# Reshaping a minibinder against ribosomal protein bS6

The surface covered by this binder was one face of a β-sheet, together with its flanking loops, on small ribosomal subunit protein bS6 from an unclassified member of the Actinomycetota. Aliphatic and aromatic side chains lay exposed there among charged ones, several of them arginines. All structures and binding effects described here were computed, not measured in a laboratory.

Target sequence: MNSYELVLILRTDVADEERTAVLERTKEIITGDKGAIVKIDEWGKRRLAYEIKDALDGVYYILYFEATVKTLDEVTRVLGITDNVLRFMPIRHERPFGALQPAAATASGAEQA

Starting binder, 89 residues: NNPFFSEERQARRLAKMLKDPKFREYLKRLRELFRRGEIEKAGDLMDDTIPEFAIKYGISAGLLLLIFEEIFIEIAEEVKRELEAEGGQ

Backbone model:
Amino acid sequence: MNSYELVLILRTDVADEERTAVLERTKEIITGDKGAIVKIDEWGKRRLAYEIKDALDGVYYILYFEATVKTLDEVTRVLGITDNVLRFMPIRHERPFGALQPAAATASGAEQA
Amino acid sequence: NNPFFSEERQARRLAKMLKDPKFREYLKRLRELFRRGEIEKAGDLMDDTIPEFAIKYGISAGLLLLIFEEIFIEIAEEVKRELEAEGGQ
Repeated sequence: MNSYELVLILRTDVADEERTAVLERTKEIITGDKGAIVKIDEWGKRRLAYEIKDALDGVYYILYFEATVKTLDEVTRVLGITDNVLRFMPIRHERPFGALQPAAATASGAEQA
Repeated sequence: NNPFFSEERQARRLAKMLKDPKFREYLKRLRELFRRGEIEKAGDLMDDTIPEFAIKYGISAGLLLLIFEEIFIEIAEEVKRELEAEGGQ
């Protein structure tokens, strides 16, 4: 199990349901393989520092989760082929995030070789 | 509370990052790219640099993104003014 932070920036010019679907799919991949969501920060619509795919702004999400490298690879693959995604940036942190609140649903287990 | 998300701890780690010579090197490389008009490459440099510092210092990449995007915009504007002054208008 590794501690990951994922910066996810989605298009503003699609329906809210489209953005929600991307976020929910990402969460499903993580939790469906014994991963756990630690925190999600939603920063809303922000201006981009530079234009990406003809967009001048984006909707920002910061996900903090624990998962295997295999799970991160699948998240990366899915986001990489998703048109609504302007930019995503996965970061593996060496220190665990810890619990933000008492969460019985946080999965933990031995890392598989 | 969670030590990773402590505002005080993040601020201390950020202060250390700002003193890192590699951060000054990043700013120089960013300026060079702007002076050549290579905006996409400047964006790529920022995207590659944020994870390196986030990992090295244990800083939230989200926090670094906010800071680095502001610096990106400020340096782009500064270089624009410099080039206008050099162009002999």

In the starting model, binder helix 3 lay against target Y50, R87, M89 and I91. Helix 4 began with backbone hydrogen bonds to target E5 and continued past target W43, R46, Y60 and A49. The binder's N-terminal loop rested on target K39, Y64, H93 and F97. Each variant was made from the best design so far, the incumbent, and compared with it.

## A61I

With A61I in place, the binder was predicted to underperform the incumbent. At the start of helix 4, isoleucine kept alanine's backbone hydrogen bond to target E5 and its contact with target I91, and added packing against target E5 and M89. However, binder S60 lost its hydrogen bond to target Y64, and binder F5 slipped off the same ring. A β-branched side chain may have fitted awkwardly here, and alanine stayed.

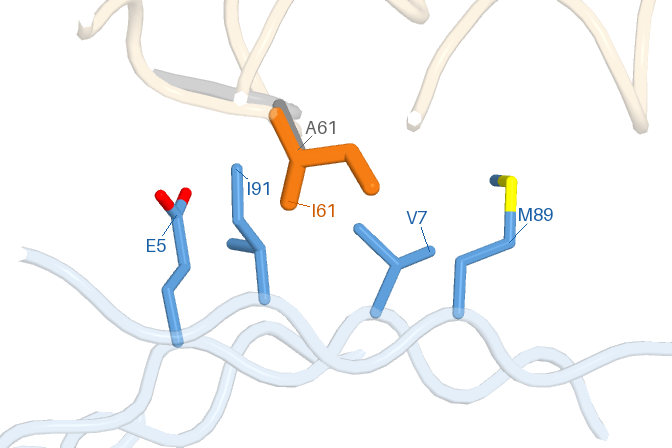
A61I with target E5, V7, M89 and I91, showing the old side chain in gray, the new one in orange and target residues in blue. The close-ups each come from a single predicted structure, whose polar contacts are dashed; the text follows the consensus of the predictions, so the two can differ.

## L66A

Variant L66A, modelled against the target, showed essentially no change in affinity. Leucine in helix 4 had touched target W43 and R46, whereas alanine reached only W43. The extra reach apparently contributed little, and the incumbent stood.

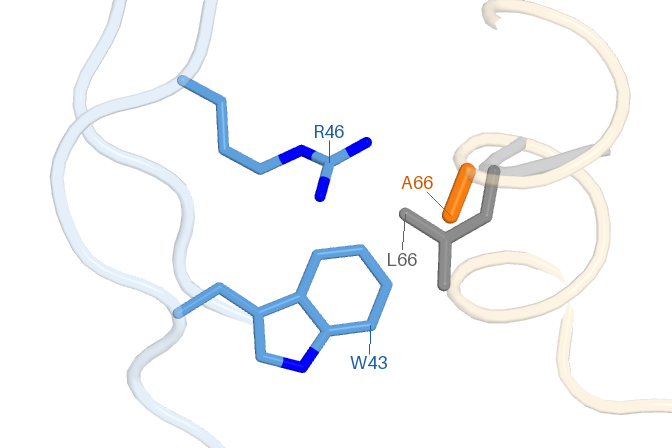
L66A beside target W43 and R46.

## I59V

With I59V in place, predicted binding stayed about level. This binder loop residue only grazed target E5 and H93 in either form, so trimming a carbon removed little from the interface. The mutation was not kept.

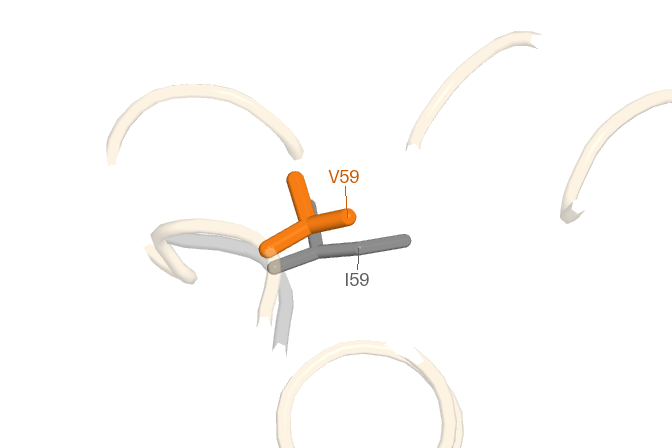
I59V, with no target residue near enough to be drawn.

## D47W

D47W was predicted to be favorable for binding. Aspartate in helix 3 had formed a salt bridge with target R87 and a hydrogen bond to target Y50. Tryptophan also bonded to Y50, while spreading across target V7, I9, Y50, R87 and M89. Binder D44 became the salt-bridge partner of target R87, which binder E69 released, and binder M46 left target Y50.

The likely benefit was burial: an indole ring can cover nonpolar sheet surface beyond an aspartate's reach and still donate a hydrogen bond. This variant became the incumbent.

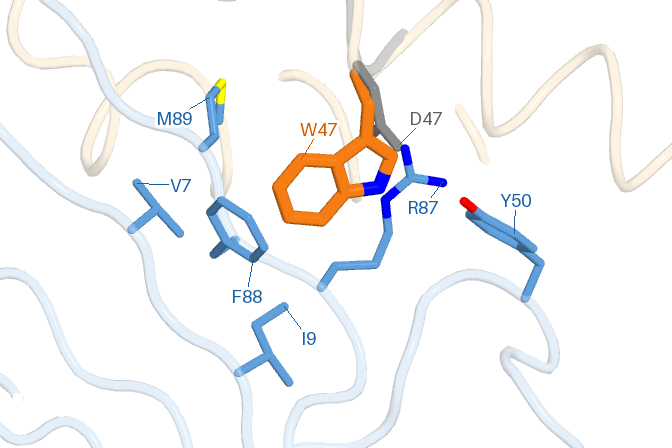
D47W among target V7, I9, Y50, R87, F88 and M89.

## F5W and E69L

With F5W and E69L in place, the modelled binder fell far behind the incumbent. In the N-terminal loop, tryptophan stayed on target Y64 and F97 but traded K39 for L100. In helix 4, glutamate had paired with target R46, hydrogen-bonded to Y60 and touched A49 and Y60; leucine held no lasting contact. Binder W47 also lost target Y50, and binder I73 lost target A49. Removing the glutamate was a plausible cause, but neither mutation was tested alone. Both were dropped.

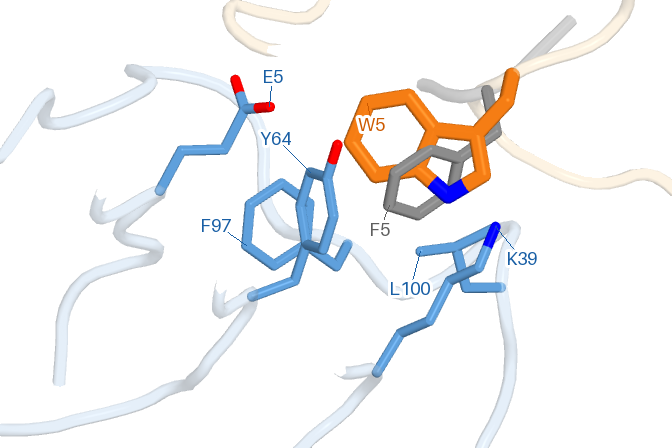
F5W near target K39, Y64, F97 and L100.

## A61L

Variant A61L showed no real change in computed affinity and was not adopted. Leucine preserved alanine's contacts and added packing on target E5, V7, M89 and P90. Losses elsewhere, including the hydrogen bond from binder S60 to target E5, may have offset this. Leucine branches farther from the backbone than isoleucine and suits helices better, which could explain why it was tolerated, although the two were tried in different incumbents.

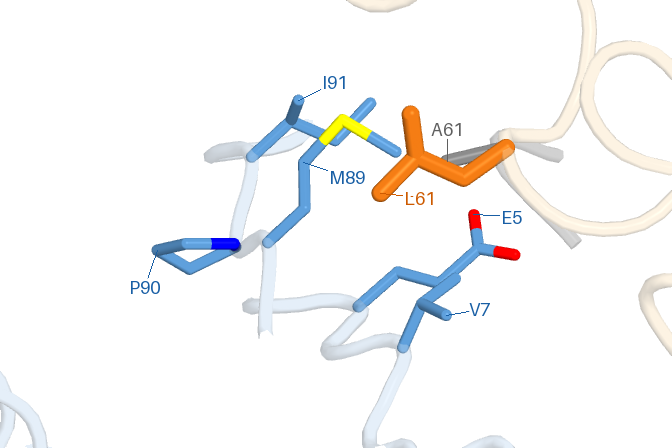
A61L with target E5, V7, M89, P90 and I91.

## R9Y and G62F

With R9Y and G62F in place, predicted binding held roughly steady. Tyrosine in helix 1 removed a positive charge near target R95 but only brushed that residue. Phenylalanine in helix 4 retained glycine's backbone bond to target E5 and added contacts with target W43, Y60 and I62, while binder E69 stopped packing on Y60. The contacts did not explain why these changes brought no net benefit, and neither was kept.

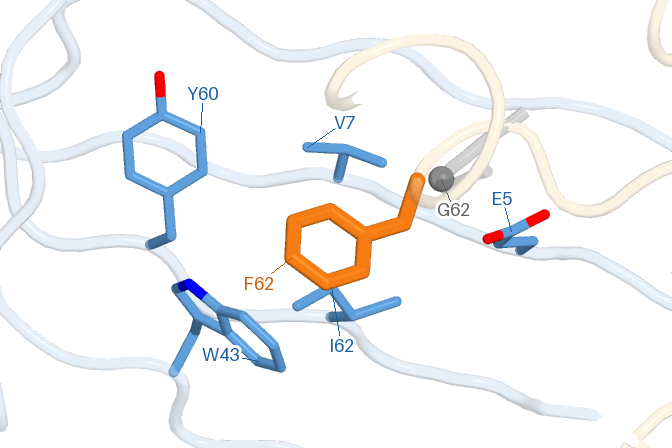
G62F near target E5, W43, Y60 and I62.

## W47R and I73V

Together, W47R and I73V were predicted to be strongly unfavorable for binding. Of tryptophan's broad footprint on the target, arginine retained only R87, and binder D44 lost its salt bridge to that residue. Valine in helix 4 touched target A49 just as isoleucine had. The contacts pointed to binder position 47, though this pair alone could not establish the cause. Both mutations were discarded.

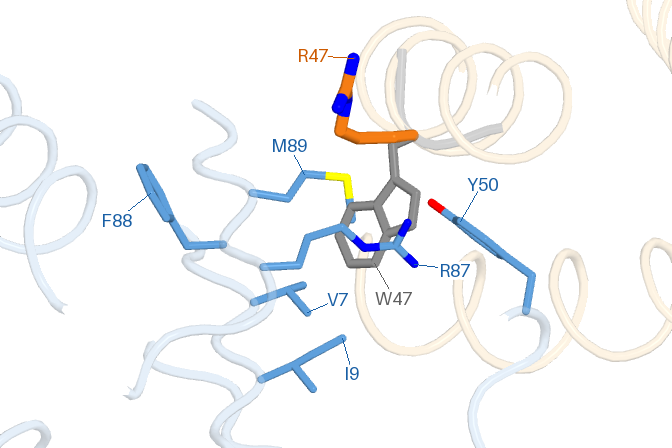
W47R, from the double mutant, with target V7, I9, Y50, R87 and M89.

## L65F

With L65F in place, the binder was expected to bind less well than the incumbent. The helix 4 leucine had rested on target Y60, and phenylalanine reached target I9 as well. Among other shifts, binder P51 lost target I91. Because binder W47 already covered target I9, another ring may have crowded that area. Leucine was retained.

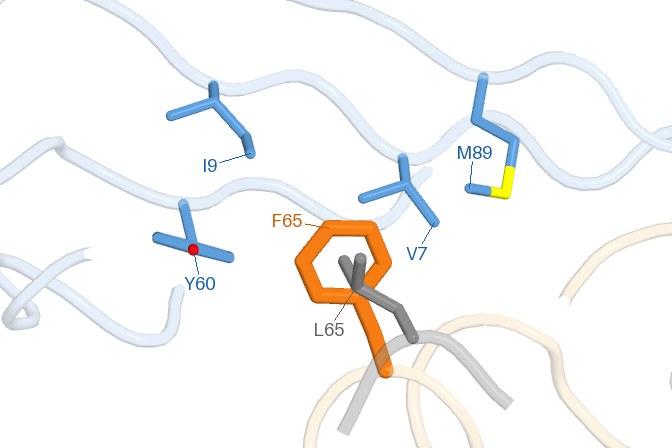
L65F with target V7, I9, Y60 and M89.

## E69R

Variant E69R, modelled against the target, lost affinity. Arginine still touched target A49 and found a hydrogen bond to the backbone of target R47, but gave up glutamate's salt bridge to target R46 and its bond and packing with target Y60. In keeping with the earlier leucine-containing variant, this suggested that an acid suited this basic neighborhood. Glutamate stayed.

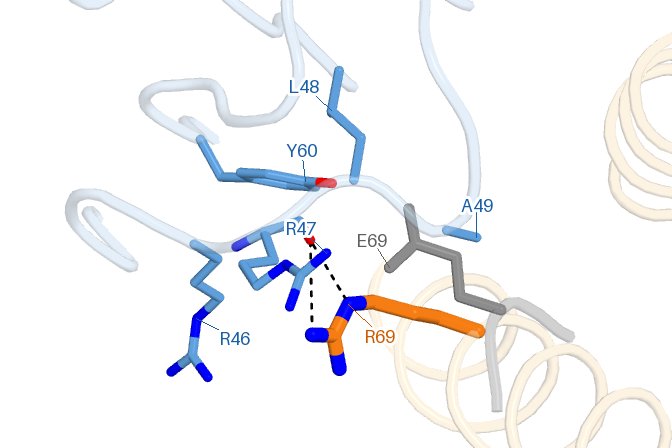
E69R beside target R46, R47, A49 and Y60.

## L66V

With L66V in place, computed binding stayed about level. Valine leaned on target W43 as the incumbent's leucine did. Like alanine before it, it suggested that the size of a nonpolar side chain mattered little here, and it was not carried forward.

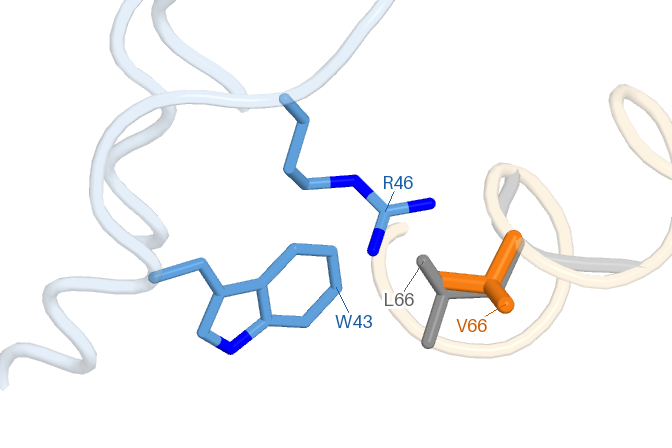
L66V next to target W43 and R46.

## W47R

W47R alone was predicted to be strongly unfavorable for binding. Tryptophan's packing across the sheet and its hydrogen bond to target Y50 disappeared, leaving a positive charge beside target R87. The salt bridge from binder D44 broke again. This mutation was therefore enough for a large loss without I73V, probably through lost burial combined with charge repulsion. Tryptophan stayed.

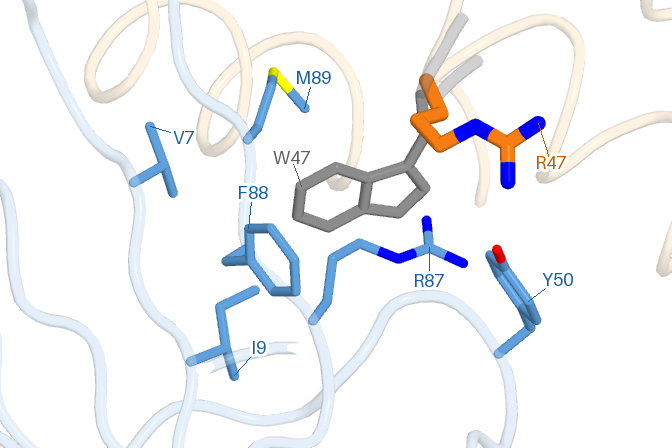
The single mutation W47R with target V7, I9, Y50, R87 and M89.

## I50L

With I50L in place, the modelled binder appeared to match the incumbent. Both isomers sat against target M89 from helix 3, suggesting that the flexible methionine could accommodate either hydrophobic shape. The incumbent kept its isoleucine.

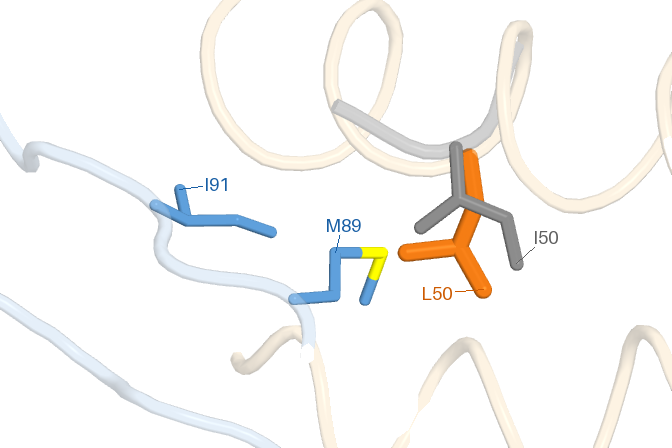
I50L beside target M89 and I91.

## D44P

Variant D44P showed little change in predicted affinity and was set aside. Proline in helix 3 gave up aspartate's salt bridge to target R87 and only skimmed target Y50. Binder W47 lost Y50 and gained target F88, while binder G43 and M46 picked up Y50. Either the new contacts compensated, or the salt bridge and the tryptophan's hydrogen bond had been worth little.

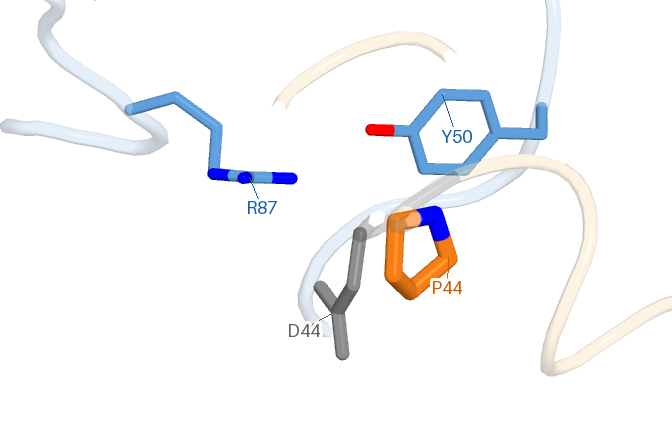
D44P with target Y50 and R87.

## I50H and L66Q

With I50H and L66Q in place, predicted binding fell sharply. Histidine lost isoleucine's contact with target M89 and found no stable replacement. Glutamine kept leucine's contact with target W43 and added R46. Since binder position 66 had tolerated other changes, a polar ring at position 50 was the likelier cause, but neither mutation was isolated. Both were rejected.

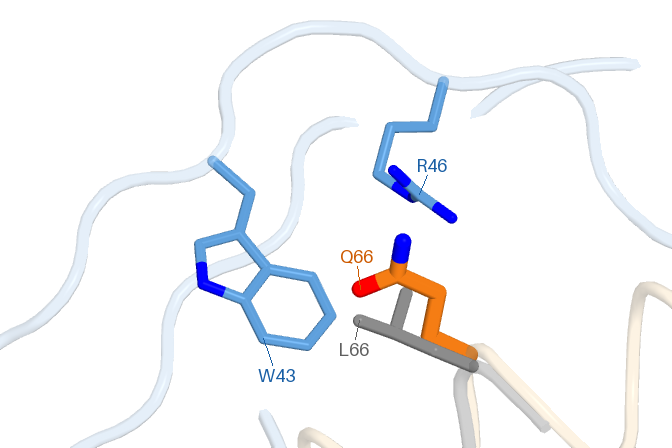
L66Q near target W43 and R46.

## I39R

I39R was predicted to be roughly neutral for binding. Both side chains at this helix 3 position made only glancing contact with target Y50. Binder W47 again exchanged target Y50 for F88 without evident cost, hinting that its coverage of the sheet mattered more than its hydrogen bond. The incumbent was unchanged.

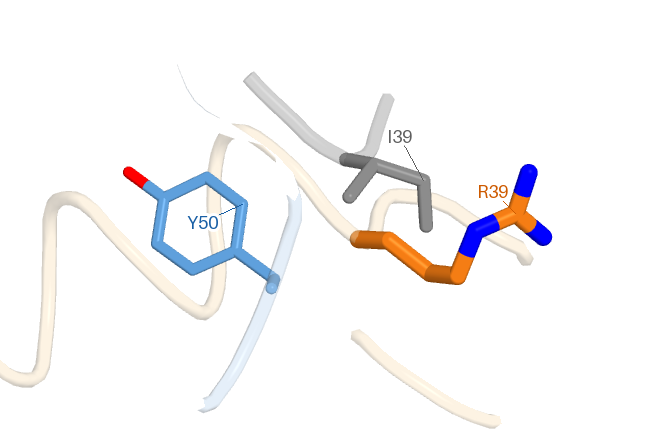
I39R beside target Y50.

## P3S

With P3S in place, the binder was predicted to outbind the incumbent. Proline in the N-terminal loop had made no persistent contact, whereas serine hydrogen-bonded to the backbone of target A99. Elsewhere, binder I55 met target I91, and binder R9 no longer sat close to target R95. Serine can donate hydrogen bonds that proline cannot, which may have helped secure the loop. P3S joined D47W in the incumbent.

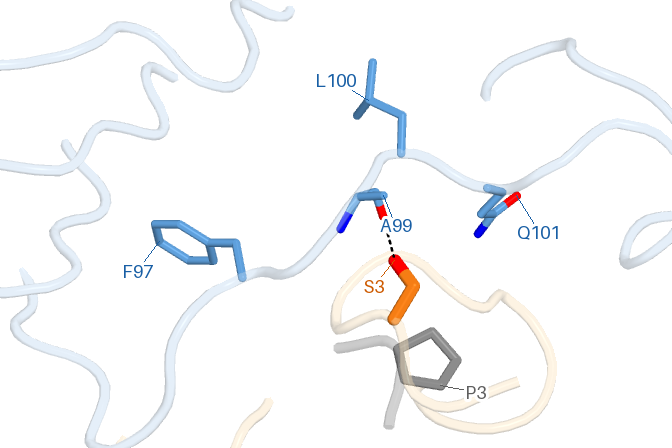
P3S with target F97, A99, L100 and Q101.

## R9V and P51A

The variant carrying R9V and P51A gained predicted affinity. In helix 1, neither the incumbent's arginine nor the new valine engaged the target steadily. In helix 3, proline had packed against target M89 and I91, which alanine scarcely reached. Binder A54 took over target I91 from binder I55 and A61, binder W47 regained target V7, and binder E69 recovered its salt bridge to target R46.

Replacing a proline within a helix may have let the helix settle better, but the credit could not be divided between the mutations. Both were kept.

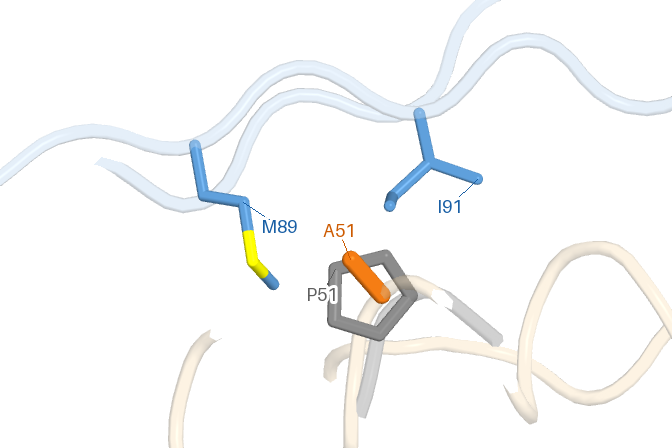
P51A beside target M89 and I91.

## The final design and what the target wanted

The best design carried P3S, R9V, D47W and P51A. It was predicted to bind far better than the starting binder, and its interface was modelled with confidence.

Final sequence: NNSFFSEEVQARRLAKMLKDPKFREYLKRLRELFRRGEIEKAGDLMWDTIAEFAIKYGISAGLLLLIFEEIFIEIAEEVKRELEAEGGQ

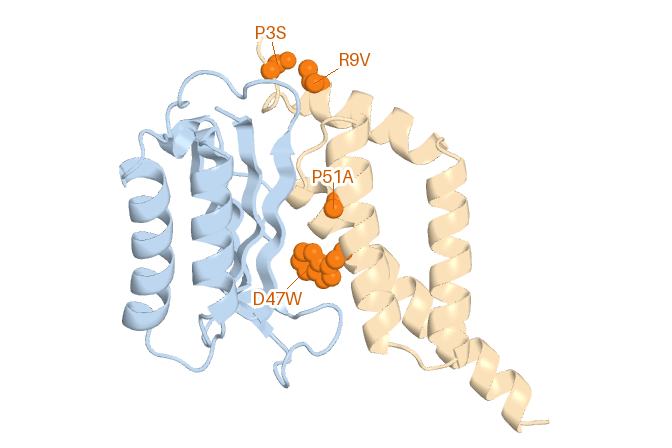
The whole final complex, with the target in pale blue, the binder in pale orange and side chains that differ from the start as orange spheres.

Most clearly, the predictions favored a large aromatic side chain at binder position 47, where tryptophan covered target V7, I9, Y50, R87 and M89. They also favored an aliphatic residue at binder position 50 against target M89, leucine over phenylalanine at 65 against target Y60, and glutamate at 69 facing target R46 and Y60. Binder F4 and F5 lay on target Y64 and F97, and binder residues 60 to 62 hydrogen-bonded to target E5, although no variant isolated the worth of those contacts.

Serine was preferred to proline at binder position 3, though its bond to target A99 was not among the final design's contacts. Alanine at binder position 51 was favored in combination with valine at 9. Binder positions 39, 44, 59 and 66 each accepted a substitution with little predicted effect.

The predictions argued against arginine at binder positions 47 and 69, both near target arginines, and against isoleucine at 61. Less certainly, they disfavored a polar residue at 50 and a nonpolar one at 69. Extra bulk at binder positions 61, 62 and 65 added contacts without improving predicted binding, so the value of a larger side chain appeared to depend on which part of the sheet it covered and what it displaced.